Client: How does a binder cover exposed hydrophobic side chains while satisfying the acids and bases beside them? That is the problem on this largely helical face of a bacteriocin immunity protein from Streptococcus.

The target sequence: MDKRTEEILNKVYNLILDTEIHKNERDILLRYKTLLENTKNEQRVVMELSEALRQQAVSGIHSHKSMSPKVATFYKEIATYGELSKNLAQGLISFGITR

The starting minibinder, 85 residues long: STPRERLEEKMGIEPGDPDEERMLKTQVYALNVPIEYLDGRLAEIAAKDGKAEENPTYNRLIAKSQALQDIQTPIIAEVVEFMEQ

The predicted pose of the binder on its target:
Amino acid sequence: MDKRTEEILNKVYNLILDTEIHKNERDILLRYKTLLENTKNEQRVVMELSEALRQQAVSGIHSHKSMSPKVATFYKEIATYGELSKNLAQGLISFGITR
Amino acid sequence: STPRERLEEKMGIEPGDPDEERMLKTQVYALNVPIEYLDGRLAEIAAKDGKAEENPTYNRLIAKSQALQDIQTPIIAEVVEFMEQ
């Protein structure tokens, strides 16, 4: 597991233990904690976590229930990692094209 | 209810929302339409291809969905801040 993924997993652990985050947010984080611990494709799992949190945020807008501030901060951080992961994926695609 | 009121309900817009908040919620909704379409396509591929992560079409659609989410993310953050007031 690389250092960036370890940092993400540590933040997930801390958020799960935070008593002020919402139940739906905790449920998402618990699911993705297990997935991150067991995956061979850490980049894809981080992207899926980012999507799950985005869907929760959009759902909250519809229901007028704000995302927890700490979860929102984390979501913005892993969206940035999503861009970095996207750039790494583009590099792999370019490498494959060189054949 | 009117067609406008039904659309505003889907967007999470309330009658008292300020104009800026209404515009941001509209942008979140408009971006969400193509994202959900791509997510549906990704789910279909994953259901049929046990090695979806190696599928070039799947990876291309993931990249497109992520690009749209990157645009939507800061707008969502602004809406969340408005809703926290």

Consultant: Every structure and binding effect we discuss comes from prediction, not measurement. The target offers nonpolar V58 and I61, flanked by H62, H64 and Y75, with charged E51, R54 and K76 nearby. The binder meets them mainly through helices 2 and 3. Mutations are always in the binder, and each step is compared with the working design, the best so far.

Client: What happens with E14D, in a loop, and Q69D, in helix 3?

Consultant: The pair comes out far behind in the prediction. E14 hydrogen-bonds to target H64, while Q69 hydrogen-bonds to target E51 and rests against R54. The variant has no reliable placement. Aspartate shortens both side chains and could put a repelling charge near target E51.

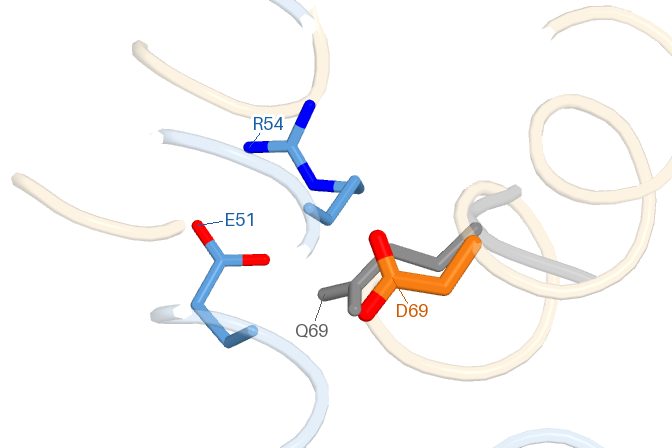
Q69D overlaid on the earlier pose near target E51 and R54, with the old side chain gray, the new one orange and target residues blue. Dashes in these pictures mark polar contacts in a single prediction; the text follows the consensus of the predictions, so the two can differ.

Client: And Q69W with E84V, at the end of helix 3?

Consultant: That is inferior by the score. Tryptophan may be too bulky for glutamine's place beside target E51 and R54, while E84 only grazes target S66, M67 and P69. With the new pose uncertain, neither mutation can be singled out.

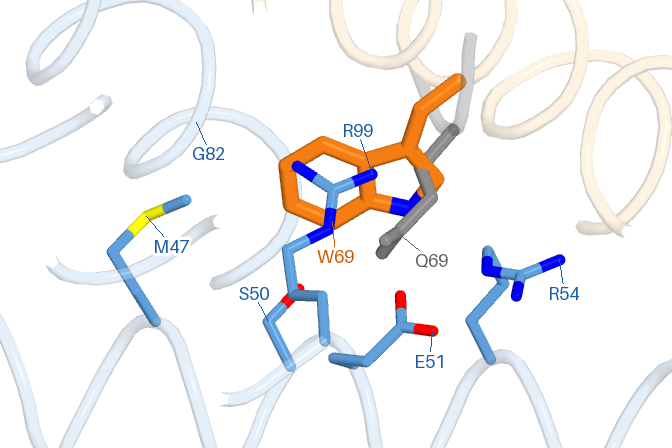
Q69W with target M47, S50, E51, R54, G82 and R99.

Client: What about G12L in the loop, together with E84F?

Consultant: They are predicted to diminish binding. G12 sits at the fringe of target I61 and H62, and E84 is also peripheral. The variant's contacts are unclear, but glycine permits backbone shapes that leucine resists, so the loop may be strained.

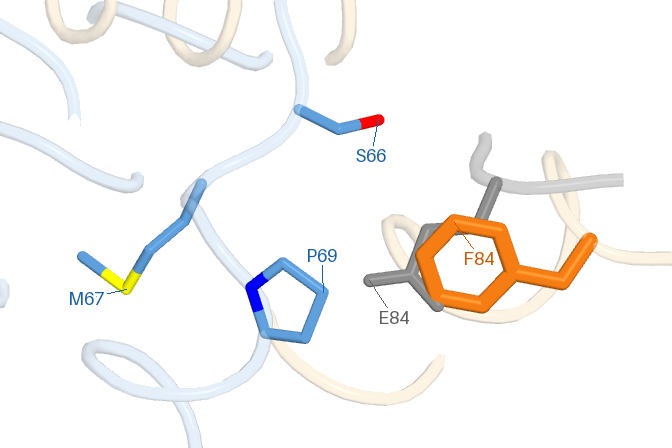
E84F overlaid on the earlier pose beside target S66, M67 and P69.

Client: Suppose we combine E14L with N59R in helix 3.

Consultant: The prediction is essentially unchanged, so the start remains the working design. Leucine still lies against target H64, without glutamate's hydrogen bond. R59 loses asparagine's hydrogen bond to target R44 and finds no lasting partner. Neither bond seems essential.

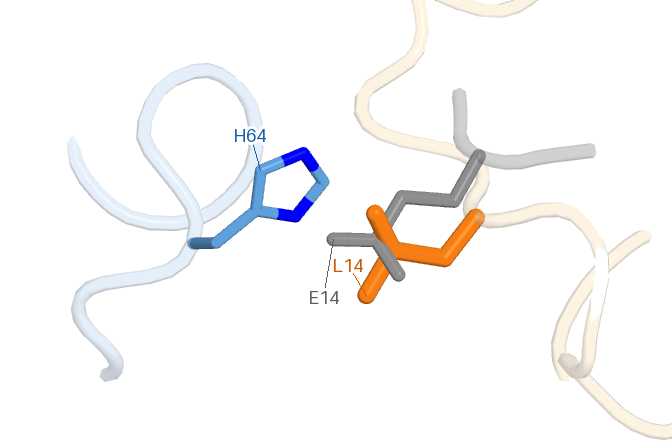
E14L beside target H64.

Client: How do I35E in helix 2 and D70N in helix 3 fare?

Consultant: The modelled interface deteriorates sharply, leaving no dependable pose. D70N should ease repulsion from target E83, but I35E removes a hydrophobic side chain resting on target R54. Arginine's long stem may need that packing more than its tip needs another acid.

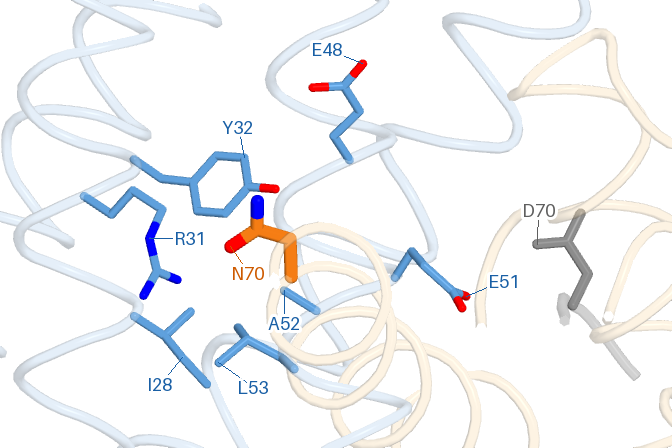
D70N overlaid on the earlier pose, with target residues including E48, E51 and A52.

Client: And E53Q in a loop, with A77F in helix 3?

Consultant: This pair comes out ahead in the prediction and enters the working design. Alanine touches only target K76, whereas phenylalanine spreads across Y75, K76 and A79. That coverage plausibly outweighs losing E53's salt bridge to target R44 and hydrogen bond to N41, though the mutations aren't separated.

The binder also shifts. Y29 now meets target H62, I76 meets target V58, and E81 pairs with target K76. In exchange, E9 and Q69 lose their hydrogen bonds to target H62 and E51, respectively, and K25 leaves target I61.

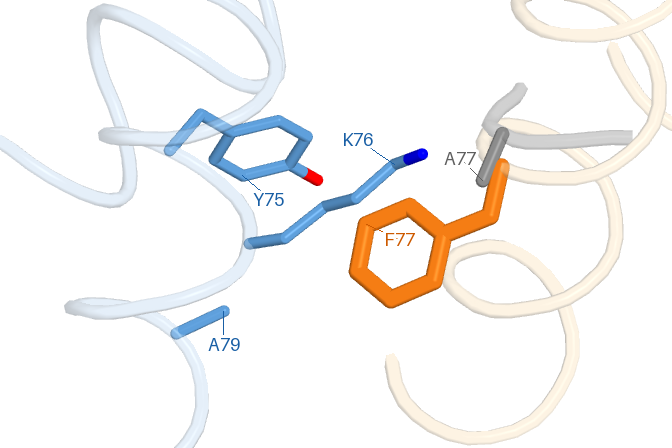
A77F with target Y75, K76 and A79.

Client: From there, what do M11Q in helix 1 and A43I in helix 2 do?

Consultant: The variant is inferior by the score. Position 11 skims target I61 and H62 either way, and position 43 has no regular target partner. The pose moves, but these contacts don't explain the loss.

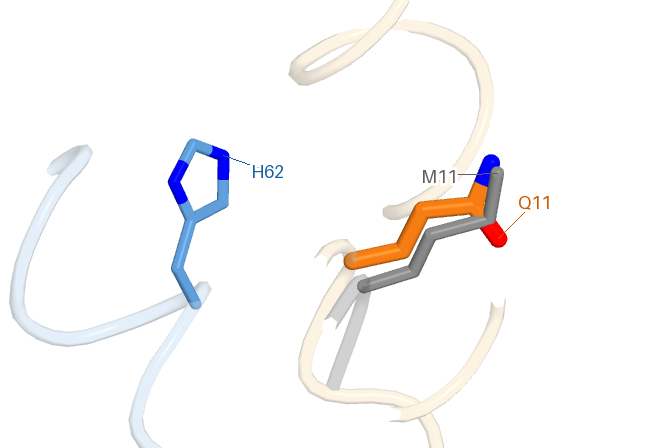
M11Q near target H62.

Client: What about Q69S and I76K, both in helix 3?

Consultant: Together they are predicted to diminish binding greatly. Q69 leans on target R54, and I76 covers target R54 and V58. The variant cannot be placed reliably. Serine may be too short, and lysine probably brings an unwelcome positive charge beside that arginine and valine.

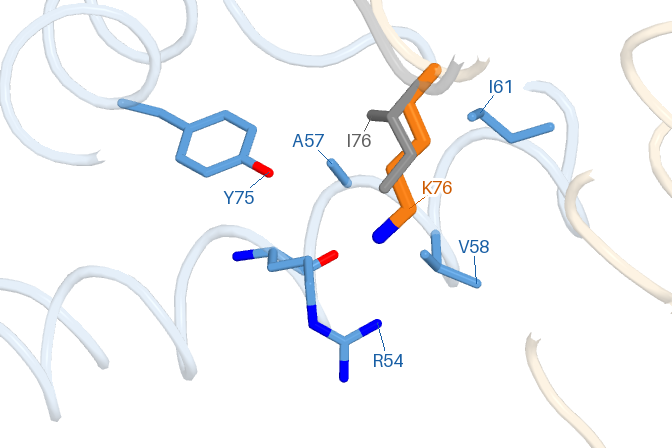
I76K overlaid on the earlier pose among target R54, A57, V58, I61 and Y75.

Client: And if I76K comes with E84Y instead?

Consultant: It again falls far behind in the prediction, with no settled pose. E84 only brushes target P69 and A72, so it has little contact to lose. Suspicion falls on the lysine shared by both steps, although it never appears alone.

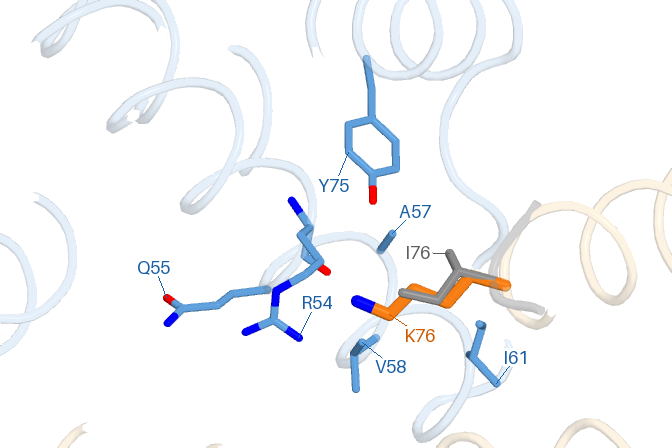
I76K overlaid on the earlier pose, with target residues including R54, Q55 and V58.

Client: How about D70E with V79Y, also in helix 3?

Consultant: The modelled interface deteriorates. E70 gives up aspartate's faint contact with target K86. Tyrosine keeps valine's contact with target I61, but M83 loses target I61 and H64, and Y29 loses target H62. The larger ring may crowd out other packing.

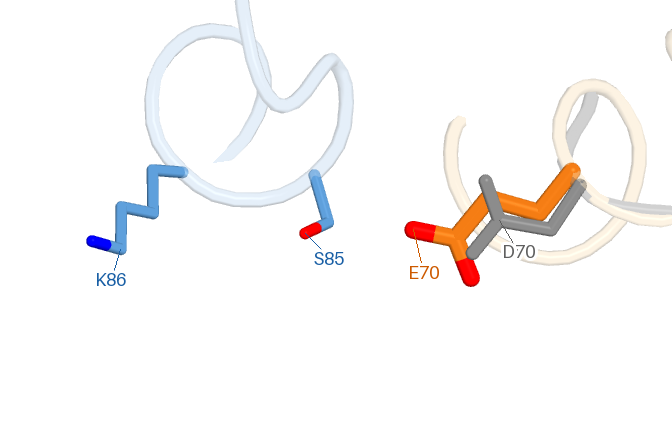
D70E near target S85 and K86.

Client: What follows from N32H and A47Y in helix 2?

Consultant: They come out behind in the prediction. Histidine stays against target V58 and reaches H62, but loses asparagine's hydrogen bond to target R54, while Y29 parts from target H62. Position 47 makes no consistent contact either way, so the exchange at 32 is the likelier cause.

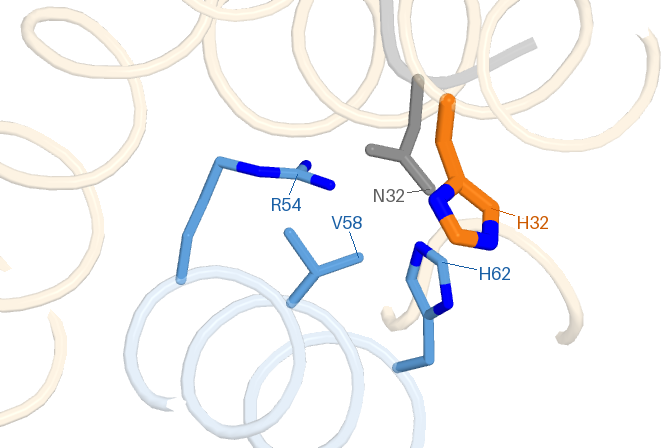
N32H with target R54, V58 and H62.

Client: And D17S in the loop, plus Q72I in helix 3?

Consultant: By the score, that is far inferior. D17 has no stable target contact, but Q72 hydrogen-bonds to target R54, which isoleucine's side chain cannot do. The new pose is uncertain, though this step and the previous one suggest that the arginine favors amide partners.

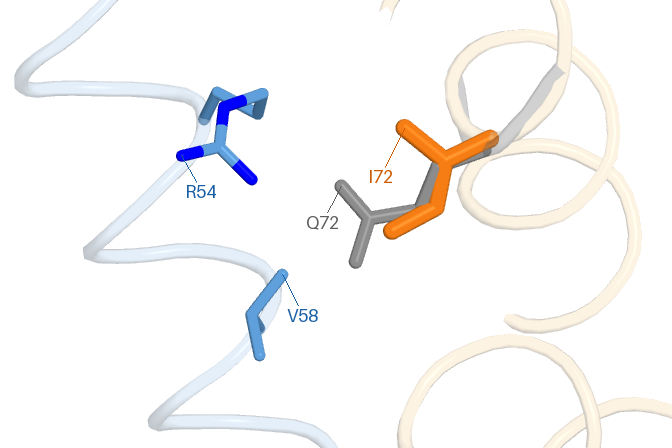
Q72I overlaid on the earlier pose beside target R54 and V58.

Client: What of E9S in helix 1 with G12Q?

Consultant: The modelled interface deteriorates severely, and no clear arrangement emerges. E9 is now marginal to target H62, but G12's backbone hydrogen-bonds to target H62 and H64. Adding a side chain could distort the loop that presents those bonds.

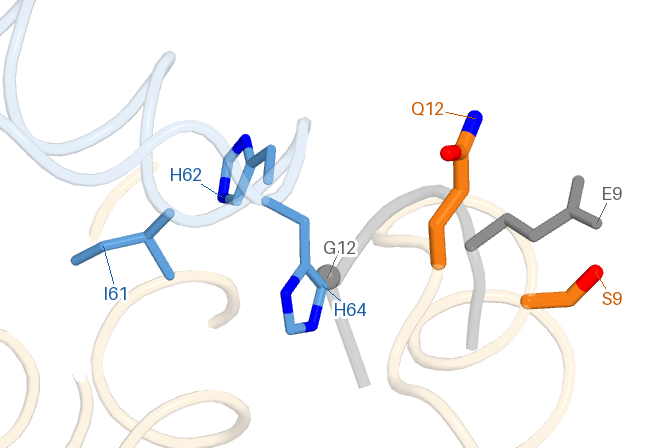
G12Q and E9S overlaid on the earlier pose near target I61, H62 and H64.

Client: Suppose G12Q is paired with E84Q.

Consultant: This is also far inferior by the score, without a trustworthy pose. E84Q is a mild change at a lightly touching position, which points to G12Q disturbing the backbone bonds. All three variants replacing that glycine lose ground.

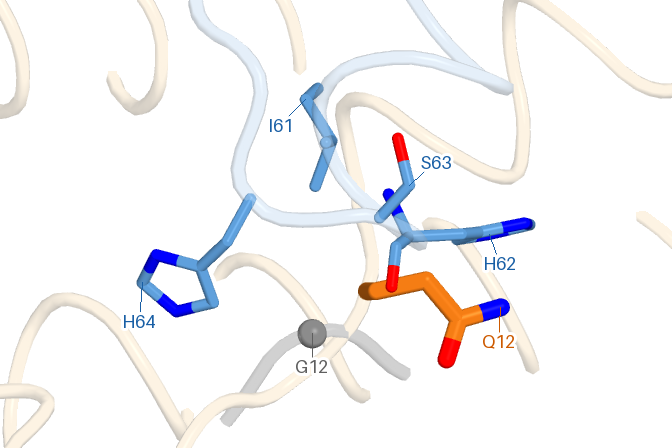
G12Q overlaid on the earlier pose beside target I61, H62, S63 and H64.

Client: What about V28L in helix 2 and I76M?

Consultant: They are predicted to diminish binding substantially. V28 sits against target V58 and I61, and I76 against target R54 and V58. Both replacements remain hydrophobic, yet the variant has no convincing placement. I infer that shape matters here: valine and isoleucine branch near the backbone, while leucine and methionine don't.

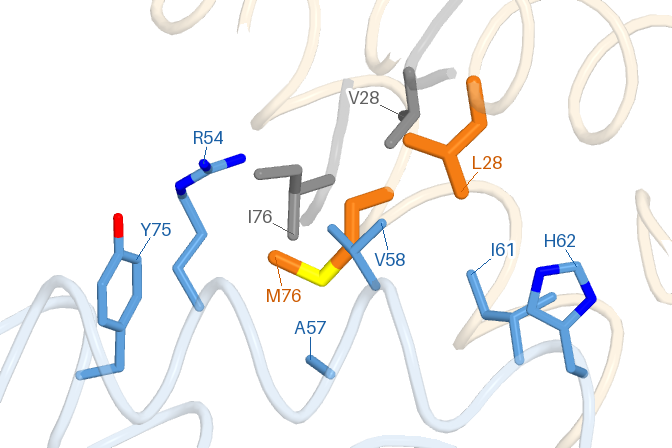
I76M and V28L with target R54, A57, V58, I61, H62 and Y75.

Client: And E14L together with Q69K?

Consultant: That comes out far ahead in the prediction, and both mutations join the working design. Lysine keeps glutamine's packing against target R54 and adds a salt bridge to target E51, apparently worth the nearby arginine's like charge. L14 lies against target H64 without the former hydrogen bond. As the pose adjusts, E84 settles onto target P69 and V28 leaves target I61.

Since E14L changes little when paired with N59R, lysine is the likelier source of the gain, though that comparison uses an earlier design.

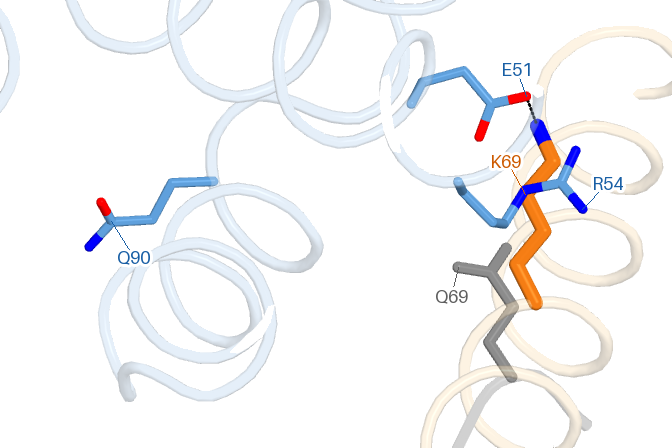
Q69K with target E51, R54 and Q90.

Client: What do V80L and E84W do, toward the end of helix 3?

Consultant: The modelled interface improves, and both are kept. Valine scarcely reaches target A72, whereas leucine rests on target S66 and M67. Tryptophan retains the contact with target P69, adds A72 and hydrogen-bonds to the backbone of target M67. Its ring offers a broad surface plus an NH donor, which may suit this edge, but leucine could share the credit.

Elsewhere, T73 gains a hydrogen bond to target Y75, while E81 loses its salt bridge to target K76 and M83 its backbone hydrogen bond to target S66.

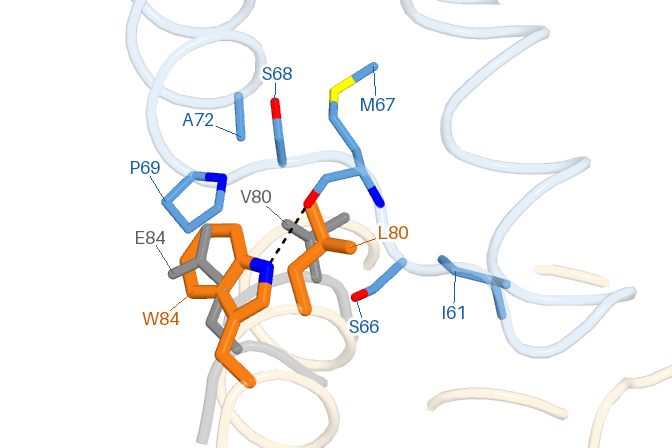
E84W and V80L with target I61, S66, M67, S68, P69 and A72.

Client: Which design stands highest overall?

Consultant: The one carrying E14L, E53Q, Q69K, A77F, V80L and E84W. It is far superior to the start by the score, and its interface is predicted with confidence.

Its sequence: STPRERLEEKMGILPGDPDEERMLKTQVYALNVPIEYLDGRLAEIAAKDGKAQENPTYNRLIAKSQALKDIQTPIIFEVLEFMWQ

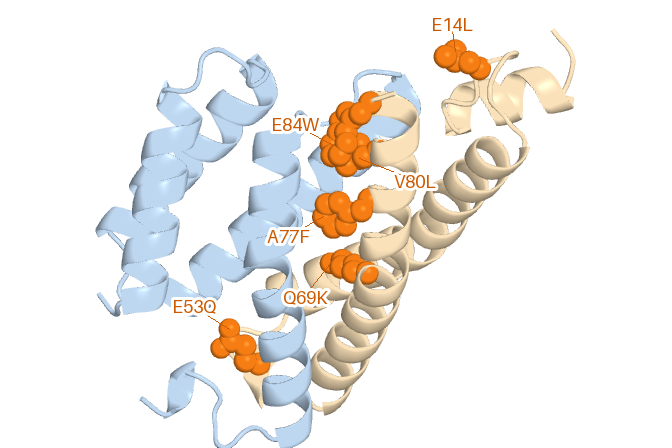
The whole final complex, target pale blue and binder pale orange, with side chains that differ from the start as orange spheres.

Client: So what does this target want from a binder?

Consultant: The predictions favor a closely fitted hydrophobic center, with V28 and I76 on target V58, and V79 and M83 on target I61. Beside it they favor specific polar partners: the amides of N32 and Q72 for target R54, lysine at 69 for target E51, and T73's hydroxyl for target Y75.

Larger side chains suit the margins, with F77 over target Y75 and K76, L80 on target S66 and M67, and W84 over target P69 and A72. Near target H64, the binder's loop does best keeping glycine at 12 and accepts leucine at 14.

They argue against charge at 35 or 76, reshaping the branched residues at 28, 76 and 79, removing the amides at 32 and 72, and an acidic, small or bulky aromatic residue at 69. Because the mutations come in pairs, each single-position preference remains an inference.